# Side chains at a nanobody–cystatin interface

The target was cystatin from Cyprinoidei: MNTEMLKCGEWTPEEPITPEEEDICLKMKSDIEKKAGVTFKAYIPLSFRTQLVSGTNHLVKVYVGVGVCVHAMIYEALPCSGRKMTVTGVQHPKIACEPLIPFGH

The starting nanobody, numbered sequentially along its chain, was: QVQLQESGGGLVQAGGSLRLSCAASERLDSNYFVGWYRQAPGKEREFVATIFWNGRTYYADSVKGRFTISRDNAKNTVYLQMNSLKPEDTAVYYCAAHYFRPGEYYEYWGQGTQVTVSS

A model of the two together, with the target as the first chain:
Amino acid sequence: MNTEMLKCGEWTPEEPITPEEEDICLKMKSDIEKKAGVTFKAYIPLSFRTQLVSGTNHLVKVYVGVGVCVHAMIYEALPCSGRKMTVTGVQHPKIACEPLIPFGH
Amino acid sequence: QVQLQESGGGLVQAGGSLRLSCAASERLDSNYFVGWYRQAPGKEREFVATIFWNGRTYYADSVKGRFTISRDNAKNTVYLQMNSLKPEDTAVYYCAAHYFRPGEYYEYWGQGTQVTVSS
Repeated sequence: MNTEMLKCGEWTPEEPITPEEEDICLKMKSDIEKKAGVTFKAYIPLSFRTQLVSGTNHLVKVYVGVGVCVHAMIYEALPCSGRKMTVTGVQHPKIACEPLIPFGH
Repeated sequence: QVQLQESGGGLVQAGGSLRLSCAASERLDSNYFVGWYRQAPGKEREFVATIFWNGRTYYADSVKGRFTISRDNAKNTVYLQMNSLKPEDTAVYYCAAHYFRPGEYYEYWGQGTQVTVSS
């Protein structure tokens, strides 16, 4: 099965963090903190899921200490739009073992 | 069950250095990250530094540039090199091993080692 047969809009499985996804998490830290209403002293990206849309949604899990994580939805626009990134949602607190479940509005 | 033993704490003058060690009772594979935390009297335990199996590290802003976390996989040991120590670094330092996989998470803690920085 090649990628041409996958439907746009499907979420990938939860995967351990990669350097690219780590960079996204670090870049968006202050925006995530703003939506969460807190400043994180520990901020350690752990895992992610992605969804292809007109751009990419990144659902990320970041460890913020004491067994607690934040789950964040980050939209990355297409390359032709400069790959502008927006934090569209945050769930905090989450227990570290909670799976990444897509969420909306 | 992972057991952790910290060592290397003590009394040191401001501006001095200490190296903490955290020895694990067994090999920690790629599902683990190891962190150092500290707790001063009357304060909440706070994050200091973390290292992953692939060498990736994270530091609290208060210690960046002064502390370095590293590991020796052959010895199952993680180190915290603390330079330019300040009185505000005085605390009990704890090592923790964090097992993480999607859907699974466990923490294992050491007993702590006292670091006292005099002015």

All structures and changes in binding described here were computed, and none was checked by measurement.

## Contacts across the three loops

The first design, P102R in CDR3, showed a large loss in predicted affinity. The proline had rested against target E14, whereas the arginine could not be placed reliably. Proline restricts the backbone, so its effect on loop shape may have mattered more than a possible charge pair.

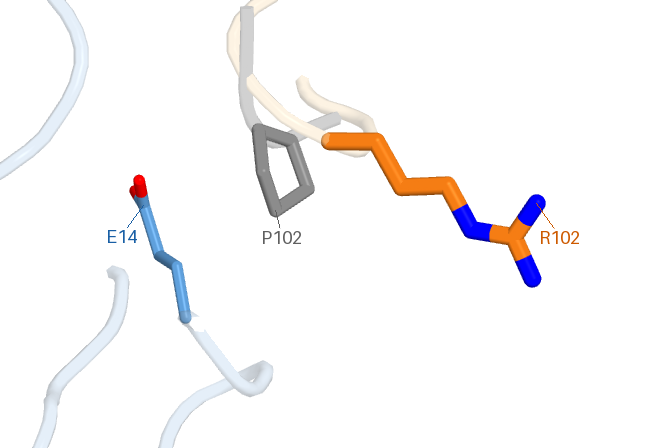
P102R beside target E14, with the old side chain gray, the new one orange and the target blue. These views use one predicted model apiece and draw its polar contacts as dashes; the text counts only contacts that most of the models share.

Compared with the current lead, still the starting nanobody, Y58M in CDR2 diminished predicted binding. Methionine kept the tyrosine's packing against target I44 and P45 and also touched E22 and L26, but the hydrogen bond to E22 disappeared, as did one from binder Y105 to target Y63. The extra packing apparently did not compensate.

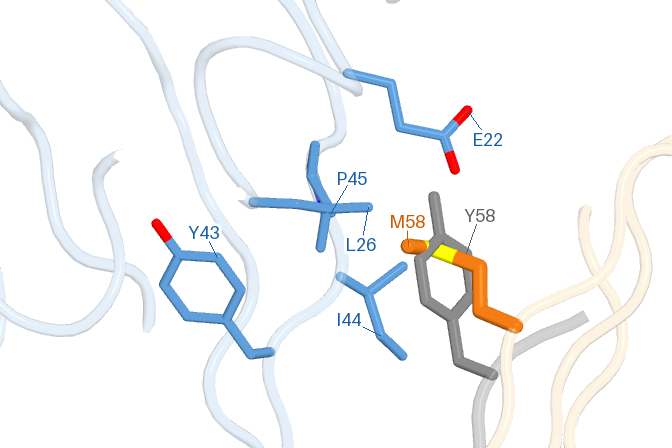
Y58M among target E22, L26, I44 and P45.

The F33L design, altered in CDR1, seemed in the model to bind far less strongly. Phenylalanine had spanned target L46 and Y63, while leucine met only I44, and several CDR3 contacts rearranged. The broad ring probably both covered this hydrophobic patch and helped position CDR3.

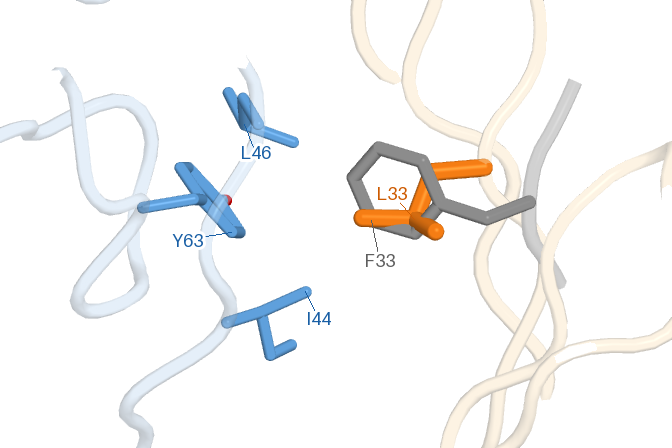
F33L facing target I44, L46 and Y63.

## The middle of CDR3

After G103M, predicted binding remained comparable, and the mutation was not kept. Glycine had grazed target C97, and methionine reached target P99, a new contact that seemed to bring no net benefit.

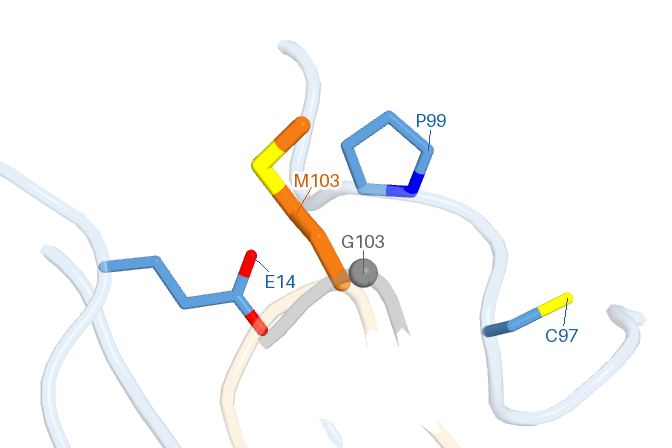
G103M near target E14, C97 and P99.

For F100Y, the model expected binding to rise, and this design became the current lead. The ring still lay against target L46, S47 and K61, but the residue now also formed hydrogen bonds with E14, S47 and K61. Tyrosine's added hydroxyl likely suited these polar neighbours while preserving the aromatic packing.

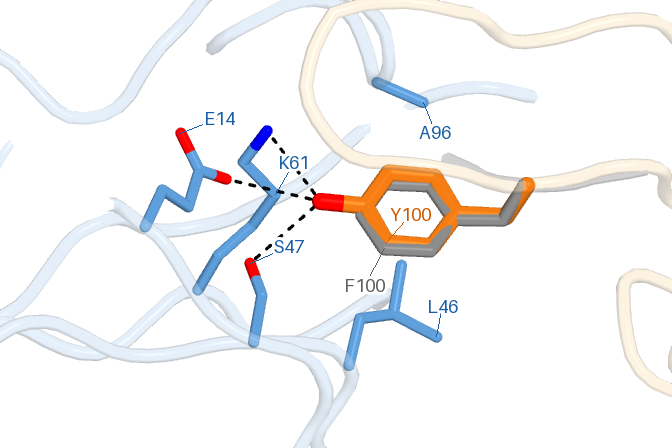
F100Y among target E14, L46, S47 and K61.

E104D made the nanobody bind no differently in the prediction and was left behind. Both acids only brushed target C97, so shortening the side chain changed little at the interface.

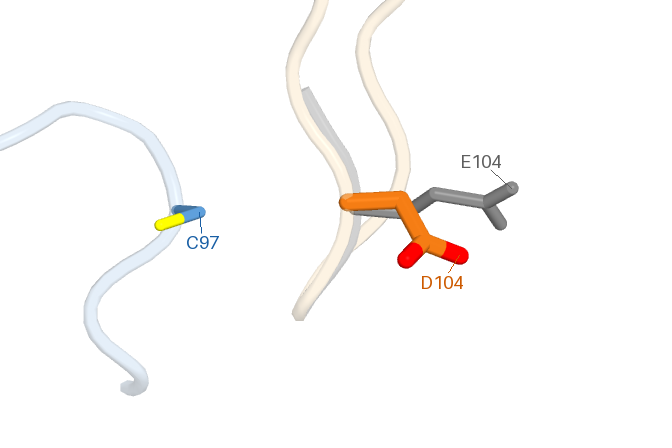
E104D next to target C97.

P102R, now combined with the retained F100Y, again gave a large loss in computed affinity. Arginine only skimmed target E14, where proline had packed, and binder R56 lost its hydrogen bond to the backbone of target P45. An opposite charge nearby was not enough to produce a salt bridge.

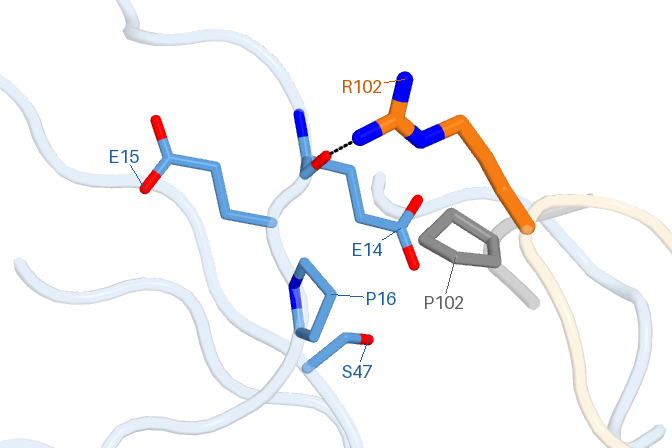
P102R with target E14, E15, P16 and S47.

## CDR2 and the base of CDR3

Judged against the current lead, W53L in CDR2 improved predicted binding and was carried forward. Neither tryptophan nor leucine made lasting contact with the target, so the contacts did not explain the gain.

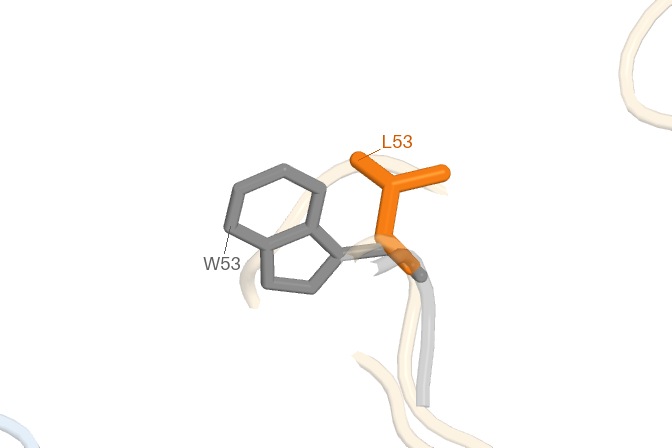
W53L, with no target residue close enough to be drawn.

The E107N design appeared to bind more strongly in the model and became the current lead. Glutamate had formed hydrogen bonds with target Y63 and the G67 backbone, whereas asparagine only grazed Y63 and V66. Other binder residues took over: H98 traded packing on target Y63 for a hydrogen bond, Y105 bonded to the target's G67 backbone, and framework Y37 met target V66. The shorter, neutral side chain may have let its neighbours settle more favorably.

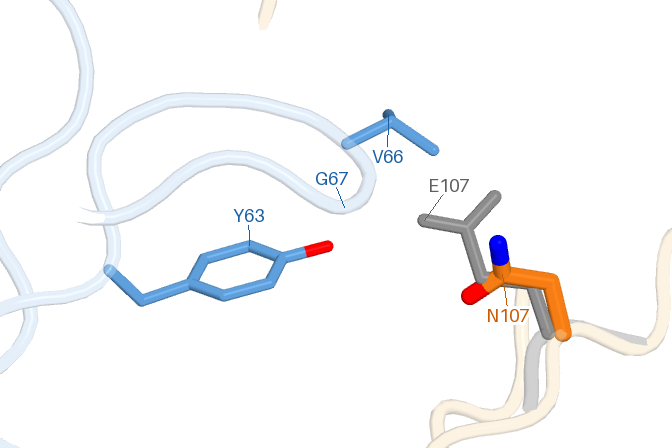
E107N beside target Y63, V66 and G67.

Predicted binding deteriorated sharply after Y58N. Asparagine kept contact with target I44 but lost the packing on P45 and the hydrogen bond to E22. More distant contacts also went, including a backbone hydrogen bond between binder G103 and target C97. Together with Y58M, this suggested that the site needed both a broad ring and a polar group at its far end.

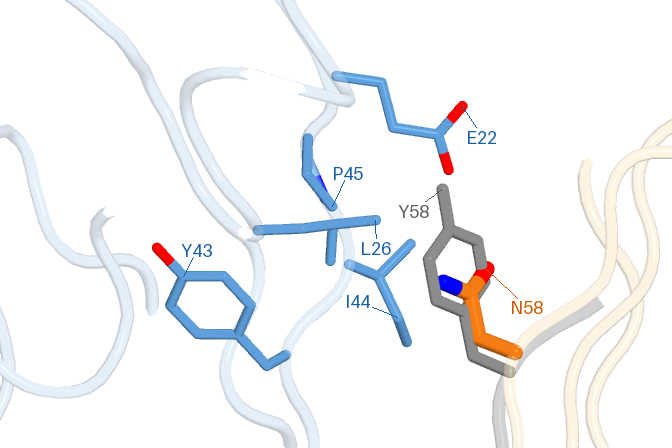
Y58N among target E22, L26, I44 and P45.

## The target surface around Y63 and C97

For Y105M in CDR3, binding was expected to fall. Tyrosine had packed against target Y63, G67, A96 and C97, with hydrogen bonds to Y63 and the G67 backbone. Methionine, lacking a hydroxyl, kept only the packing on Y63 and A96. Binder Y37, F52 and H98 lost contacts too, suggesting that the tyrosine steadied the wider interface.

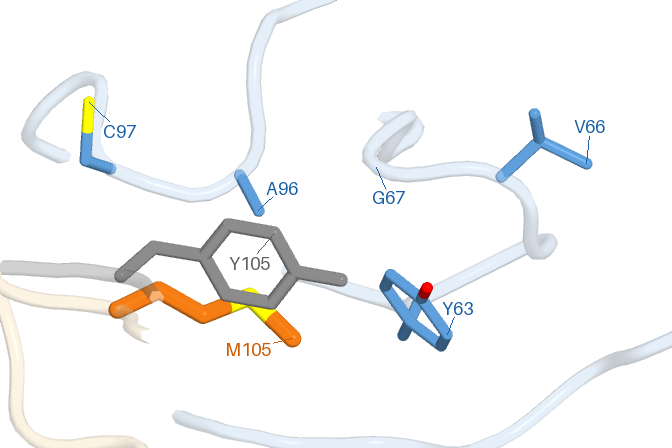
Y105M against target Y63, G67, A96 and C97.

E104Y left modelled binding about the same and was not adopted. Like glutamate, tyrosine scarcely reached target C97. Neither charge nor bulk seemed to matter much at this peripheral position.

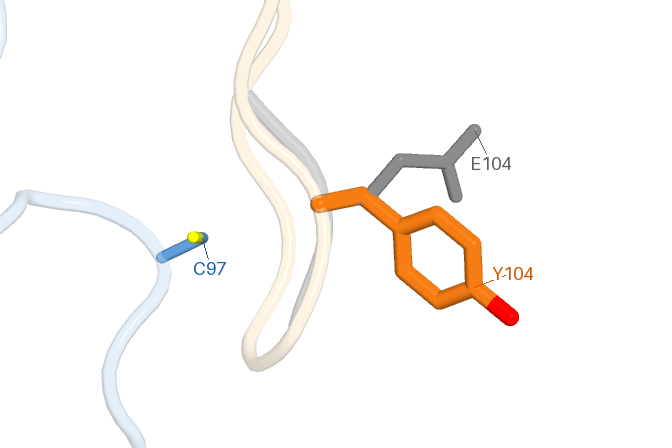
E104Y alongside target C97.

The Y105I design showed a large loss in predicted affinity. Isoleucine retained only the contact with target C97 and neither of the tyrosine's hydrogen bonds. Binder Y37 and W109 also lost their packing on target V66, and binder H98 its bond to target Y63. A short, branched side chain probably could not span this surface.

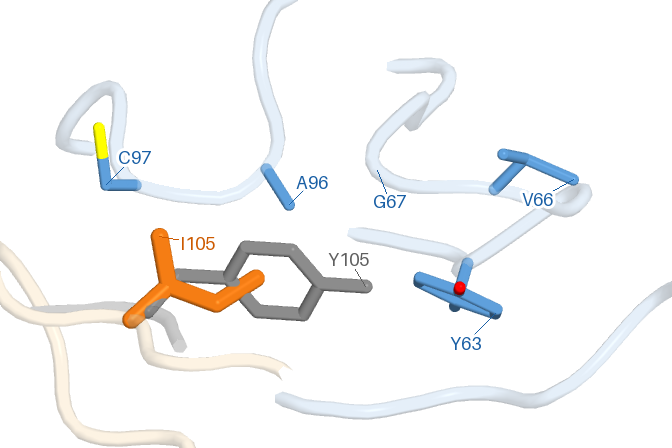
Y105I near target Y63, V66, G67, A96 and C97.

## CDR2 at target E22

Relative to the current lead, R56G greatly diminished predicted binding. Arginine had lain against target E22, formed a salt bridge with it and donated a hydrogen bond to the backbone of target P45. Glycine's position was uncertain, but it had no side chain for these roles and may also have loosened the loop.

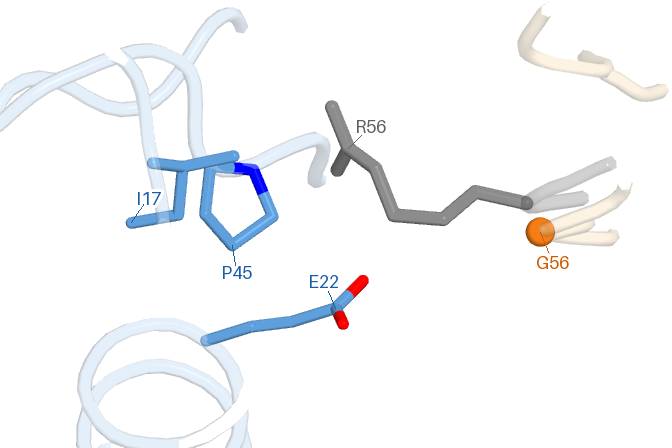
R56G with target I17, E22 and P45.

## CDR3 at target Y63, V66 and G67

The Y105W design seemed, by prediction, to bind less strongly than the current lead. Tryptophan still covered target Y63, A96 and C97 but lost the hydrogen bonds to Y63 and G67. As with methionine, binder Y37, F52 and H98 lost contacts. An aromatic ring alone apparently could not replace tyrosine's well-placed hydroxyl.

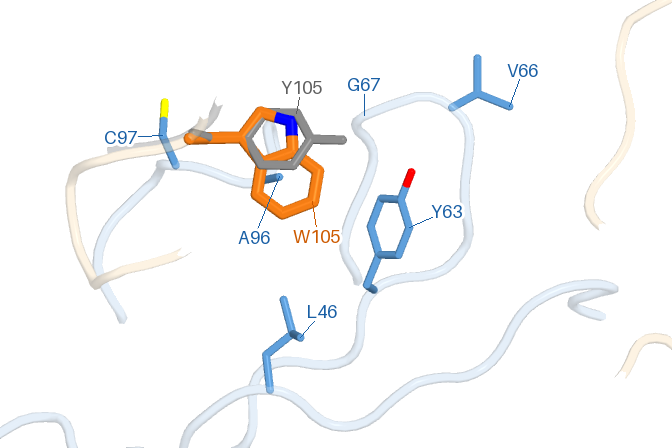
Y105W among target Y63, G67, A96 and C97.

After Y105L, computed binding deteriorated greatly. Leucine packed against the same target residues as tryptophan and likewise lacked the tyrosine's hydrogen bonds, so its own contacts did not explain the larger loss. Like isoleucine, however, it cost binder W109 its contact with target V66, besides disturbing binder Y37 and H98. That framework contact may have separated the large losses from the milder ones.

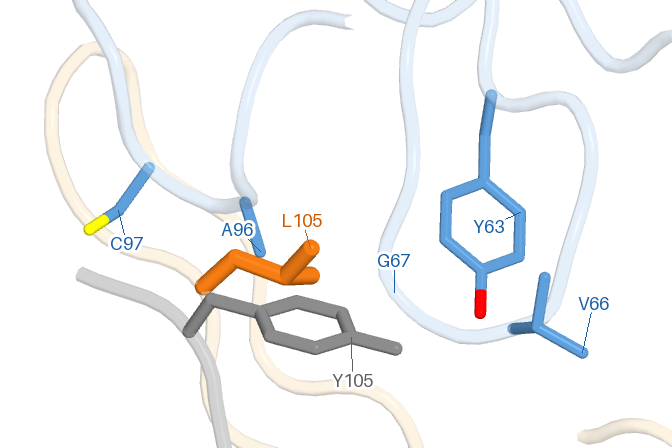
Y105L facing target Y63, V66, G67, A96 and C97.

For N107R, the model expected binding to fall, so asparagine stayed. Arginine packed against target V66, which asparagine had only brushed, but binder Y37 lost its own contact there. Binder H98 reverted from hydrogen bonding to packing on target Y63, and binder G103 lost its backbone bond to target C97. Like the original glutamate, this longer, charged residue may have hindered its neighbours.

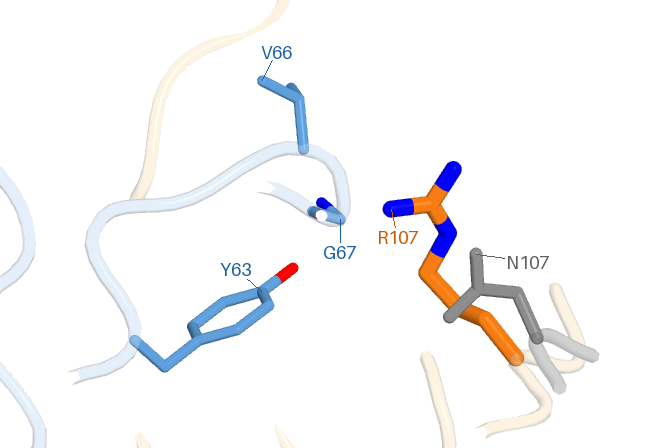
N107R beside target Y63, V66 and G67.

## The whole interface

The best design, W53L/F100Y/E107N, had a confidently modelled interface and was predicted to bind far better than the starting nanobody: QVQLQESGGGLVQAGGSLRLSCAASERLDSNYFVGWYRQAPGKEREFVATIFLNGRTYYADSVKGRFTISRDNAKNTVYLQMNSLKPEDTAVYYCAAHYYRPGEYYNYWGQGTQVTVSS

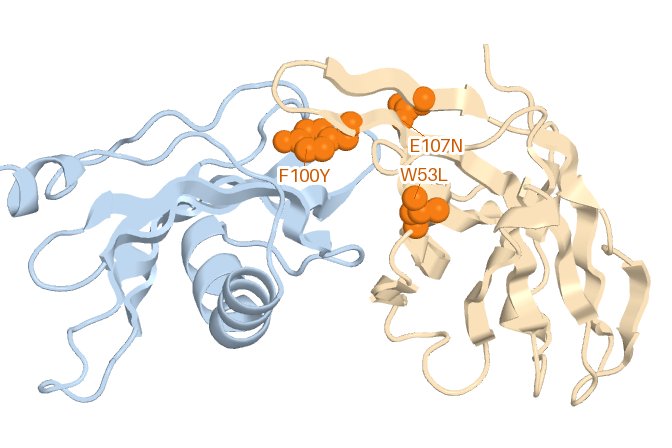
The final complex, with the target pale blue, the binder pale orange and the W53L/F100Y/E107N side chains as orange spheres.

The predictions favored aromatic binder residues over the target's strand residues I44, L46 and Y63. Phenylalanine suited binder position 33, while tyrosine suited 58, 100 and 105, where a ring could pack and also reach polar partners. Binder R56 supplied the charge partner for target E22, and P102 fitted against target E14. Binder Y37, F47, T50, F52, H98 and W109 also made contacts, but their preferences went untested.

The model also preferred a small, neutral asparagine at binder position 107 and, for unclear reasons, leucine at 53, while 103 and 104 tolerated the mutations tried. It disfavored arginine at 102 or 107, removal of the side chain at 56, leucine at 33, and every tested replacement of Y58 or Y105, even those that kept much of the packing.